# Reading a binder's grip on a ring-cleaving dioxygenase

The most distinctive residue of this site is an arginine on a target loop, with a second arginine close behind it and an aspartate a little earlier in the chain. Charged groups like these reward a binder that answers them with the opposite charge. The target is a bacterial intradiol ring-cleavage dioxygenase domain-containing protein, from a family known for opening the aromatic rings of catechols. The binder is a small helical protein of 94 residues.

Every structure and every verdict below comes from computation; nobody has measured binding at the bench.

Target sequence: MSEAKPDRRQMLELCISRSLLIAGAASISQTRLLALWQGAETQMHKPTNAEVLGPFFRKGAPDAKVLRAPGDPGLPLKVSGRVMNTRGQLVEGAKVDFWHADHNGLYDTRGYRYRTKLTPNEKSEYSVETVMPGHYSDRPAQHIHYLIAAPGHKTLITQAYFATDPFFEGNPEKNWNKRGIAANKELVLPVKLFETGPHTEVTFDIVLEKA

Starting binder sequence: DDFGVDLTPGEAQEQAELQKAWLKGIPDDELIPVAKELMENVKNIDNLDPSQKDLVTRIAENFLALLEHFERFGVPMPDFLKETLEFLKEKYGQ

Folding the sequences together gives this model.
Amino acid sequence: MSEAKPDRRQMLELCISRSLLIAGAASISQTRLLALWQGAETQMHKPTNAEVLGPFFRKGAPDAKVLRAPGDPGLPLKVSGRVMNTRGQLVEGAKVDFWHADHNGLYDTRGYRYRTKLTPNEKSEYSVETVMPGHYSDRPAQHIHYLIAAPGHKTLITQAYFATDPFFEGNPEKNWNKRGIAANKELVLPVKLFETGPHTEVTFDIVLEKA
Amino acid sequence: DDFGVDLTPGEAQEQAELQKAWLKGIPDDELIPVAKELMENVKNIDNLDPSQKDLVTRIAENFLALLEHFERFGVPMPDFLKETLEFLKEKYGQ
Repeated sequence: MSEAKPDRRQMLELCISRSLLIAGAASISQTRLLALWQGAETQMHKPTNAEVLGPFFRKGAPDAKVLRAPGDPGLPLKVSGRVMNTRGQLVEGAKVDFWHADHNGLYDTRGYRYRTKLTPNEKSEYSVETVMPGHYSDRPAQHIHYLIAAPGHKTLITQAYFATDPFFEGNPEKNWNKRGIAANKELVLPVKLFETGPHTEVTFDIVLEKA
Repeated sequence: DDFGVDLTPGEAQEQAELQKAWLKGIPDDELIPVAKELMENVKNIDNLDPSQKDLVTRIAENFLALLEHFERFGVPMPDFLKETLEFLKEKYGQ
């Protein structure tokens, strides 16, 4: 589809506007232009909200990307994401402690079942194949615990929740903070389902603050 | 305990306040019935089959970790939960 051709007045107004924009850009010193660019980049990403560590963190988890063993009960779940900072930069040297309860809502208190300490790849991406955490009738919601540390960045302790959780009563958009469960809405992750199997996926991108 | 998480003093202080607030937000009327049911099963554990013994043991260890967390952060517990804590420490404590 072709756009209607502007008349002479419209063409003149476009030329003037473009000339003023170019002249404005040319009058900005390199230092001022860089500061404006840096300011915009600095407000590019909201930092991931912190959550309570809880009683079940266990130091020394191995770096394992497949936590689900064949025949493990529970819904297969793939968790992936990227670690960046508030300026949108990829974070080098991040370590991601990742732990959750089994399908019954019980943690391994003696070993490392459903625990890993991941090193993201060169694009700061991580991926884990596991099972959907369970919940107890008197526990809040299904969740995964995270502890993320990286050089030059504030350590983040947080949790991710699942939009499909019955705790949200089919309405995670309105109930994400039911009983104060999540610090903000972004911690309640959409769950992708697949027609070819019981496999589910979530994405949890992590935004760290510089130290 | 949190198994030696490496935090700066400021980060540790922030997390400690979150931990206390979280523990204080757990209603006693949710914990006490769990403790009563668990204690009944633990005291009767020799009459359970192996899979039931394993499940009761794992629940006991998880509940013990929670009660130890109350103690660690100085959050008061009702007397029954204190008694439960002492019993589980003796039987399942590390």

The arginine is the target's R110, its neighbor is R113, and the aspartate is D102. In the starting model, binder helix 3 meets them with E61, which pairs with R110, and R58, which pairs with D102. On the same helix, N62 sits against the target's F56, L106 and Y107. Binder helix 1 lies along the target loop from V52 to P55, using Q15, Q19 and W22. The binder's V5 and L7, in the loop before that helix, touch the target's F57, L147 and T155.

## Q15Y, V34Q and H69F

In a hypothetical where the starting design acquires Q15Y, V34Q and H69F together, which direction would binding move? Downward, most likely, and by a large margin in the prediction. Before the swaps, Q15 touches the target's V52, L53 and I157 and hydrogen-bonds to L53's backbone, H69 rests on G54 and P55, and V34 touches nothing steadily. Afterward the model cannot place the binder reliably, so no new contacts can be read. Two aromatic swaps add bulk on the binding face, which may be hard to fit, but the trio cannot say which swap matters.

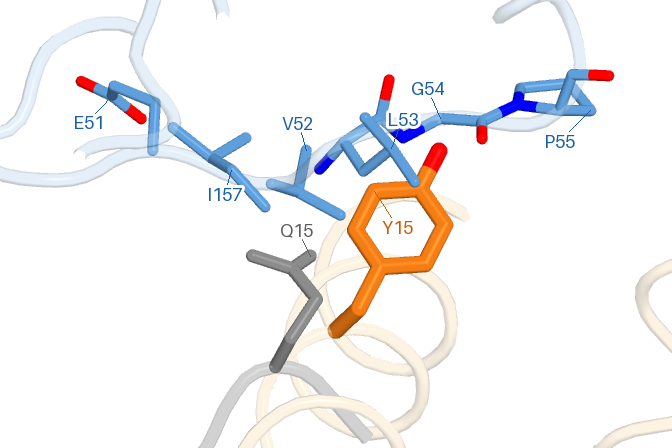
Q15Y, with the old side chain in gray, the new one in orange, and target residues including V52, L53 and I157 in blue, the mutant laid onto the earlier pose. Here and below, any dashes link polar atoms that lie close in one sampled model; the text goes by what most predictions agree on, which may be fewer bonds.

## L55R

Is the L55R mutant worse at binding than the best design so far, still the starting one? No, they're predicted to be comparable. L55, on helix 3, only grazes the target's N104 and L106, and R55 only grazes N104. Elsewhere, E30 loses its salt bridge with the target's R179. L55 has little contact to lose, which probably explains the level result. The starting design stays in place.

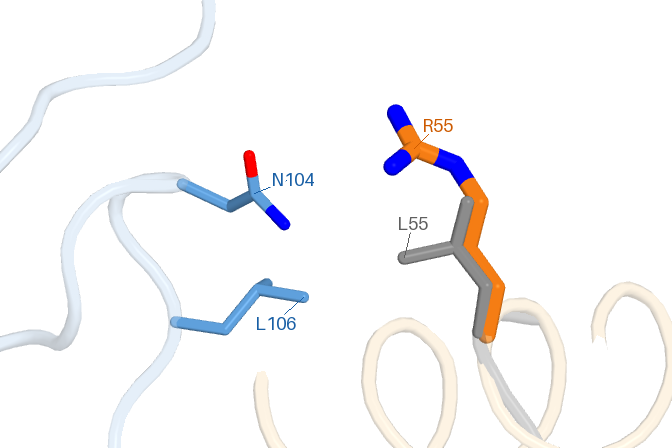
L55R beside the target's N104 and L106.

## E30Y, R58M and L66M

Is the set E30Y, R58M and L66M something I'd regret ordering, binding-wise? Probably; predicted binding gets worse. Y30 trades the salt bridge with the target's R179 for contact with D138. M58 still touches L106 but gives up R58's salt bridge with D102, while M66 gains contact with P55. The whole pose shifts too. An uncharged methionine cannot answer D102, a likely part of the cost, though the three swaps are not separated.

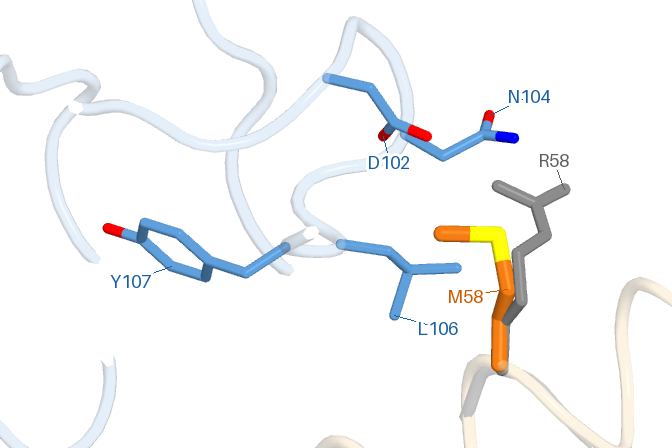
R58M near the target's D102, N104, L106 and Y107.

## D2F, Q15Y and L55R

What happens to binding if we go with D2F, Q15Y and L55R in the starting design? It improves, according to the prediction. D2 touches nothing steadily, whereas F2 reaches the target's L53 and I157. Y15 trades Q15's contacts with V52 and L53 for one with A50, keeps I157, and moves its hydrogen bond from L53's backbone to I157's. R55 still only grazes N104. The binder resettles, and L18 now touches E51. A plausible reason is the added aromatic surface against greasy L53 and I157, but credit belongs to the set. This mutant becomes the best design so far.

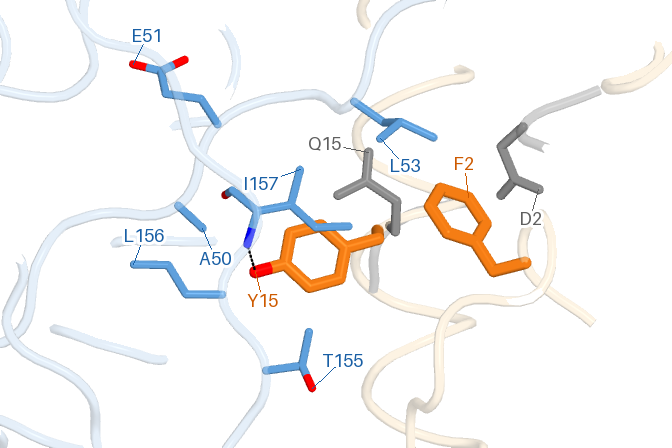
Q15Y and D2F near target residues including A50, L53 and I157, with the old binder laid onto the new pose.

## L18S

Would the L18S mutant hurt the binder's grip on the target? Yes, it is predicted to weaken binding, and by a lot. L18, on helix 1, touches the target's E51 and V52; S18 merely brushes S27. The pose moves, and F2 loses both L53 and I157, while L7 loses T155. Serine is small and polar, so it probably cannot replace leucine's greasy bulk here. As a single swap, this one carries the whole result.

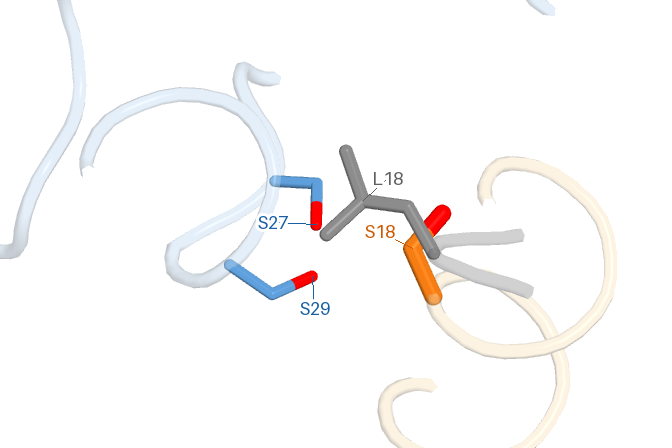
L18S with the target's S27 and S29, the old binder laid onto the new pose.

## F3M, Q19N and E61K

Do F3M, Q19N and E61K help or hurt the best design so far? They hurt, with a large predicted loss. Beforehand, F3 touches the target's L53, Q19 touches V52 and G54 and hydrogen-bonds to G54's backbone, and E61 pairs with R110 and hydrogen-bonds to T109. The mutant yields no trustworthy placement. K61 would put positive charge where E61 met R110's positive charge, a likely problem, though not one this trio isolates.

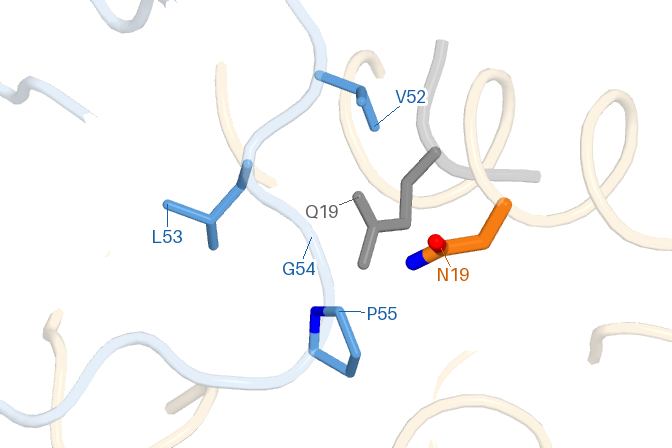
Q19N near the target's V52, L53, G54 and P55, the mutant laid onto the earlier pose.

## Q19N, E61K and H69F

In a hypothetical where the best design so far acquires Q19N, E61K and H69F, which direction would binding move? Downward, most likely, and again far down in the prediction. The old Q19 and E61 contacts are those just described, and H69 touches the target's P55. Once more the model finds no dependable pose. Lysine facing R110 remains a reasonable suspect, but Q19N is also shared with the previous mutant.

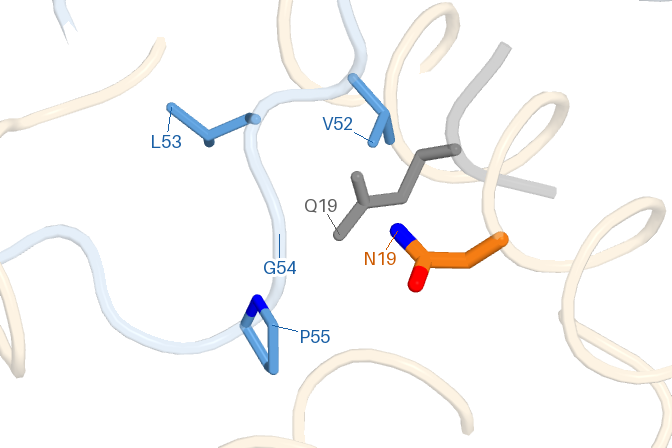
Q19N beside the target's V52, L53, G54 and P55, the mutant laid onto the earlier pose.

## G4S, D6N and L18N

Is the G4S, D6N and L18N mutant worse at binding than the best design so far? Yes, far worse, the prediction says. The backbone of G4 hydrogen-bonds to the target's K59, and that of D6 to T155; both bonds vanish, though N6 still touches T155. N18 loses L18's contacts with E51 and V52. The pose shifts, and F2 lets go of I157. Asparagine, like serine, is a polar stand-in for leucine at 18, which may explain part of the loss.

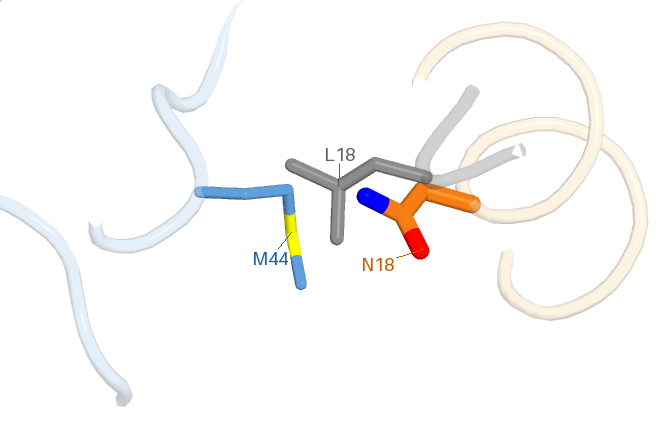
L18N with the target's M44, the old binder laid onto the new pose.

## E14Q, Y15Q and E61D

Is the combination of E14Q, Y15Q and E61D something I'd regret ordering, binding-wise? Not really; predicted binding is about unchanged. Position 14 touches nothing steadily either way. Q15 gives up Y15's contact with A50, keeps I157, regains V52 and L53, and hydrogen-bonds to the backbones of E51 and L53. D61 keeps the salt bridge with R110. F2 loses I157, and L18 loses E51 and V52. The acid kept at 61 may help hold things level. The best design so far keeps its place.

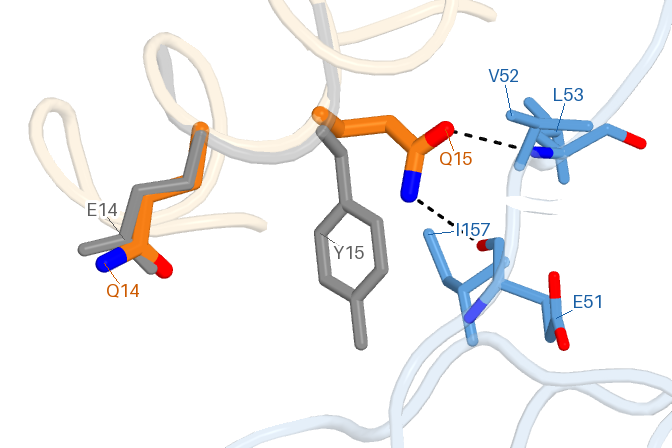
Y15Q and E14Q near the target's E51, V52, L53 and I157, the old binder laid onto the new pose.

## E11H, E17D and R58W

What happens to binding if we go with E11H, E17D and R58W? It gets much weaker, by prediction. E11 only grazes the target's K154 and T155, and E17 has no steady contact. R58 is busier: it pairs with D102, touches L106 and hydrogen-bonds to L106's backbone. The mutant has no pose worth reading. Tryptophan has no charge to offer D102, a likely factor, but the swaps come as a group.

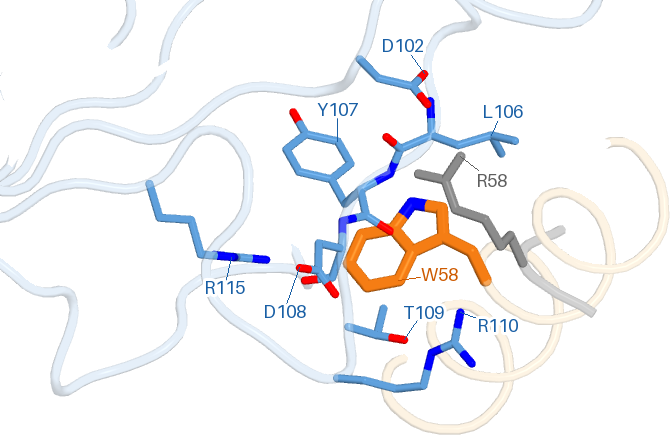
R58W near target residues including D102, L106 and R110, the mutant laid onto the earlier pose.

## F3V, G4A and Y15W

Would the F3V, G4A and Y15W mutant hurt the binder's grip on the target? Yes, it is predicted to weaken binding severely. V3 loses F3's contact with the target's L53, and A4 loses the backbone bond to K59. W15 still touches A50 and I157 but drops the hydrogen bond to I157's backbone. Q19 gains L53, which does not rescue the set. Valine's smaller side chain may be too short to replace phenylalanine, though the loss cannot be divided among the three.

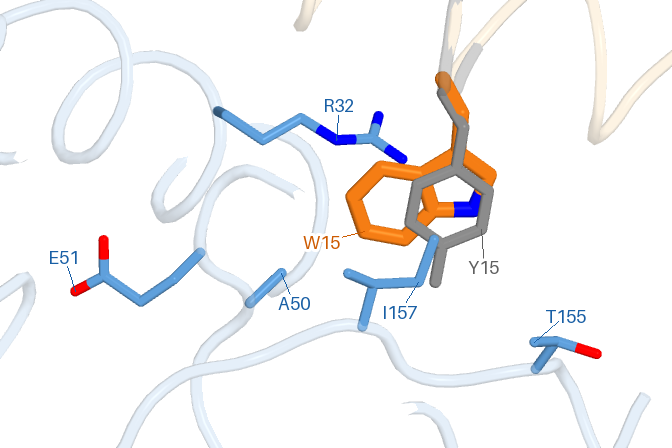
Y15W with target residues including A50, E51 and I157, the old binder laid onto the new pose.

## H69F

Does H69F help or hurt the best design so far? Neither, by prediction. H69 touches the target's P55, and F69 touches both G54 and P55. The pose shifts, with Q19 moving from G54 to L53. Either ring can rest on this spot, which probably explains the tie. H69F alone therefore doesn't account for the collapse it shared with Q19N and E61K.

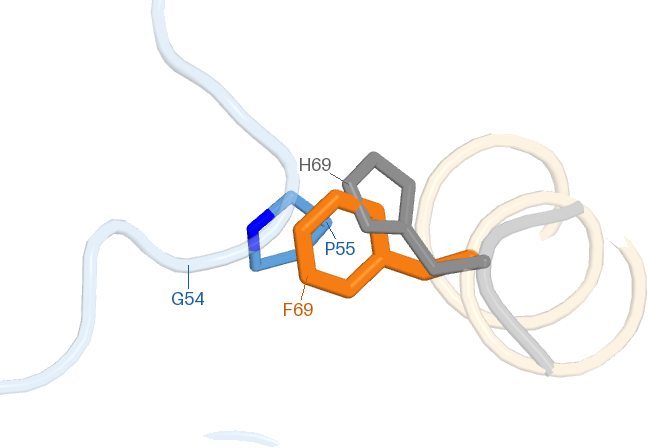
H69F beside the target's G54 and P55, the old binder laid onto the new pose.

## F3N, E14R and N62H

In a hypothetical where the best design so far acquires F3N, E14R and N62H, which direction would binding move? Downward, most likely, with a large predicted drop. N3 still touches the target's L53, and position 14 still touches nothing steadily. H62 keeps N62's contacts with F56, L106 and Y107 but loses the hydrogen bond to Y107's backbone. That lost bond may contribute, yet the surviving contacts leave much of the drop unexplained.

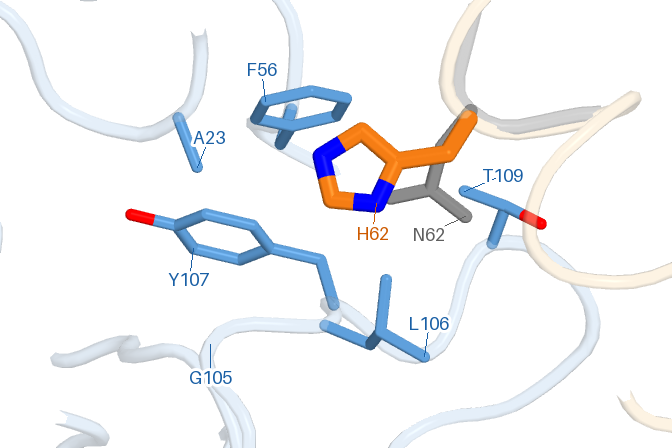
N62H near target residues including F56, L106 and Y107, the old binder laid onto the new pose.

## Q19N

Is the Q19N mutant worse at binding than the best design so far? No, they're predicted to be comparable. N19 keeps the contact with the target's V52 and the hydrogen bond to G54's backbone, losing only the touch on G54 itself. H69 picks up G54. Asparagine carries the same amide group as glutamine, a likely reason for the tie. With Q19N and H69F each harmless alone, suspicion over their shared failure leans toward E61K, short of proof.

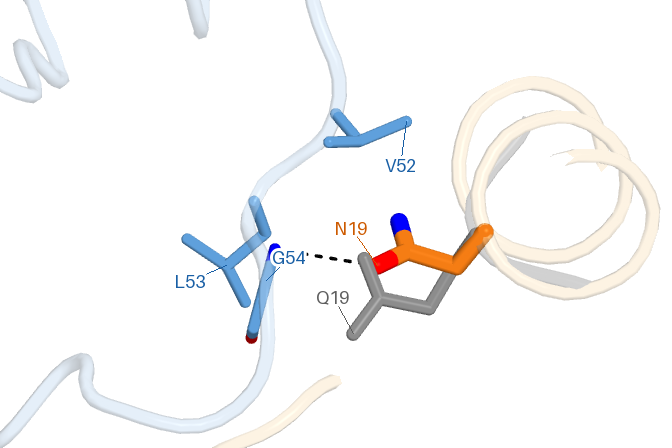
Q19N with the target's V52, L53 and G54, the old binder laid onto the new pose.

## I59K

Is I59K something I'd regret ordering, binding-wise? No, it is predicted to improve binding. I59, on helix 3, touches the target's L106, and K59 still does. The pose shifts a little elsewhere, with Q19 gaining a hydrogen bond to L53's backbone. Lysine's long carbon chain can plausibly keep the greasy contact while its charge stays in water, but the contacts explain the gain only thinly. This mutant becomes the best design so far.

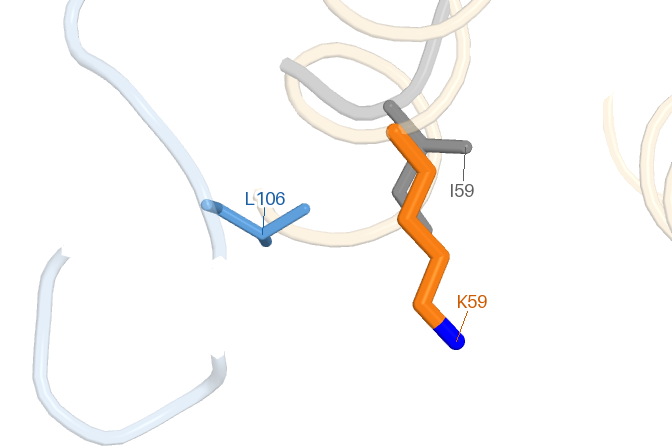
I59K beside the target's L106.

## V34Q

What happens to binding if we go with V34Q? Nothing really; the prediction has it roughly unchanged. V34 has no steady partner, while Q34 hydrogen-bonds to the target's S137. Against that, L18 loses E51 and V52, and R58 loses its bond to L106's backbone. The new polar bond may simply offset those losses. The best design so far stays as it is.

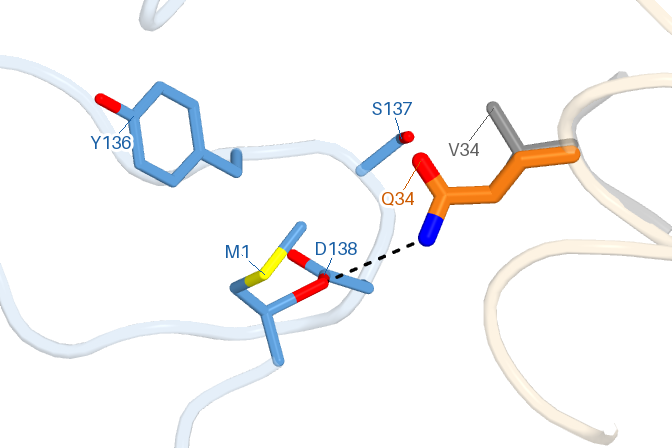
V34Q near the target's M1, Y136, S137 and D138.

## What this target wants from a binder

The overall best is the I59K mutant, which carries D2F, Q15Y, L55R and I59K and is predicted to bind far better than the starting design.

Final binder sequence: DFFGVDLTPGEAQEYAELQKAWLKGIPDDELIPVAKELMENVKNIDNLDPSQKDRVTRKAENFLALLEHFERFGVPMPDFLKETLEFLKEKYGQ

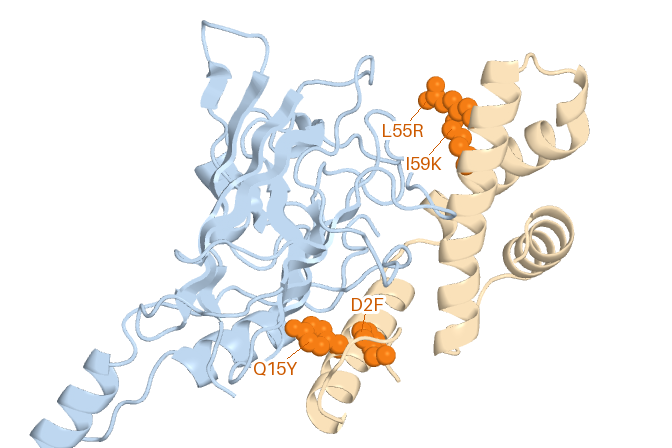
The whole final complex, with the target in pale blue, the binder in pale orange, and the side chains that differ from the start as orange spheres.

The predictions favor a greasy first turn onto the target. F2 and F3 sit against L53, and every set that replaces F3 fares far worse, though always in company. L18 is the clearest case: serine alone costs a great deal, and asparagine fails within a set. Its contacts with E51 and V52 can disappear without a penalty, so the leucine seems to matter for more than those touches.

Position 15 accepts tyrosine or glutamine, depending on its surroundings; tryptophan appears only in a failed set. Position 19 wants an amide, long or short, to reach the loop backbone. Position 69 tolerates histidine or phenylalanine against P55.

On helix 3, the predictions favor an acid at 61 facing R110, and warn against lysine there. They also favor arginine at 58, which can pair with D102, over methionine or tryptophan, and asparagine at 62, though none of these losses is isolated. Lysine at 59 is the one gain shown by a single swap. Keeping G4 also looks prudent, since both sets that change it lose its backbone bond to K59 and fare far worse.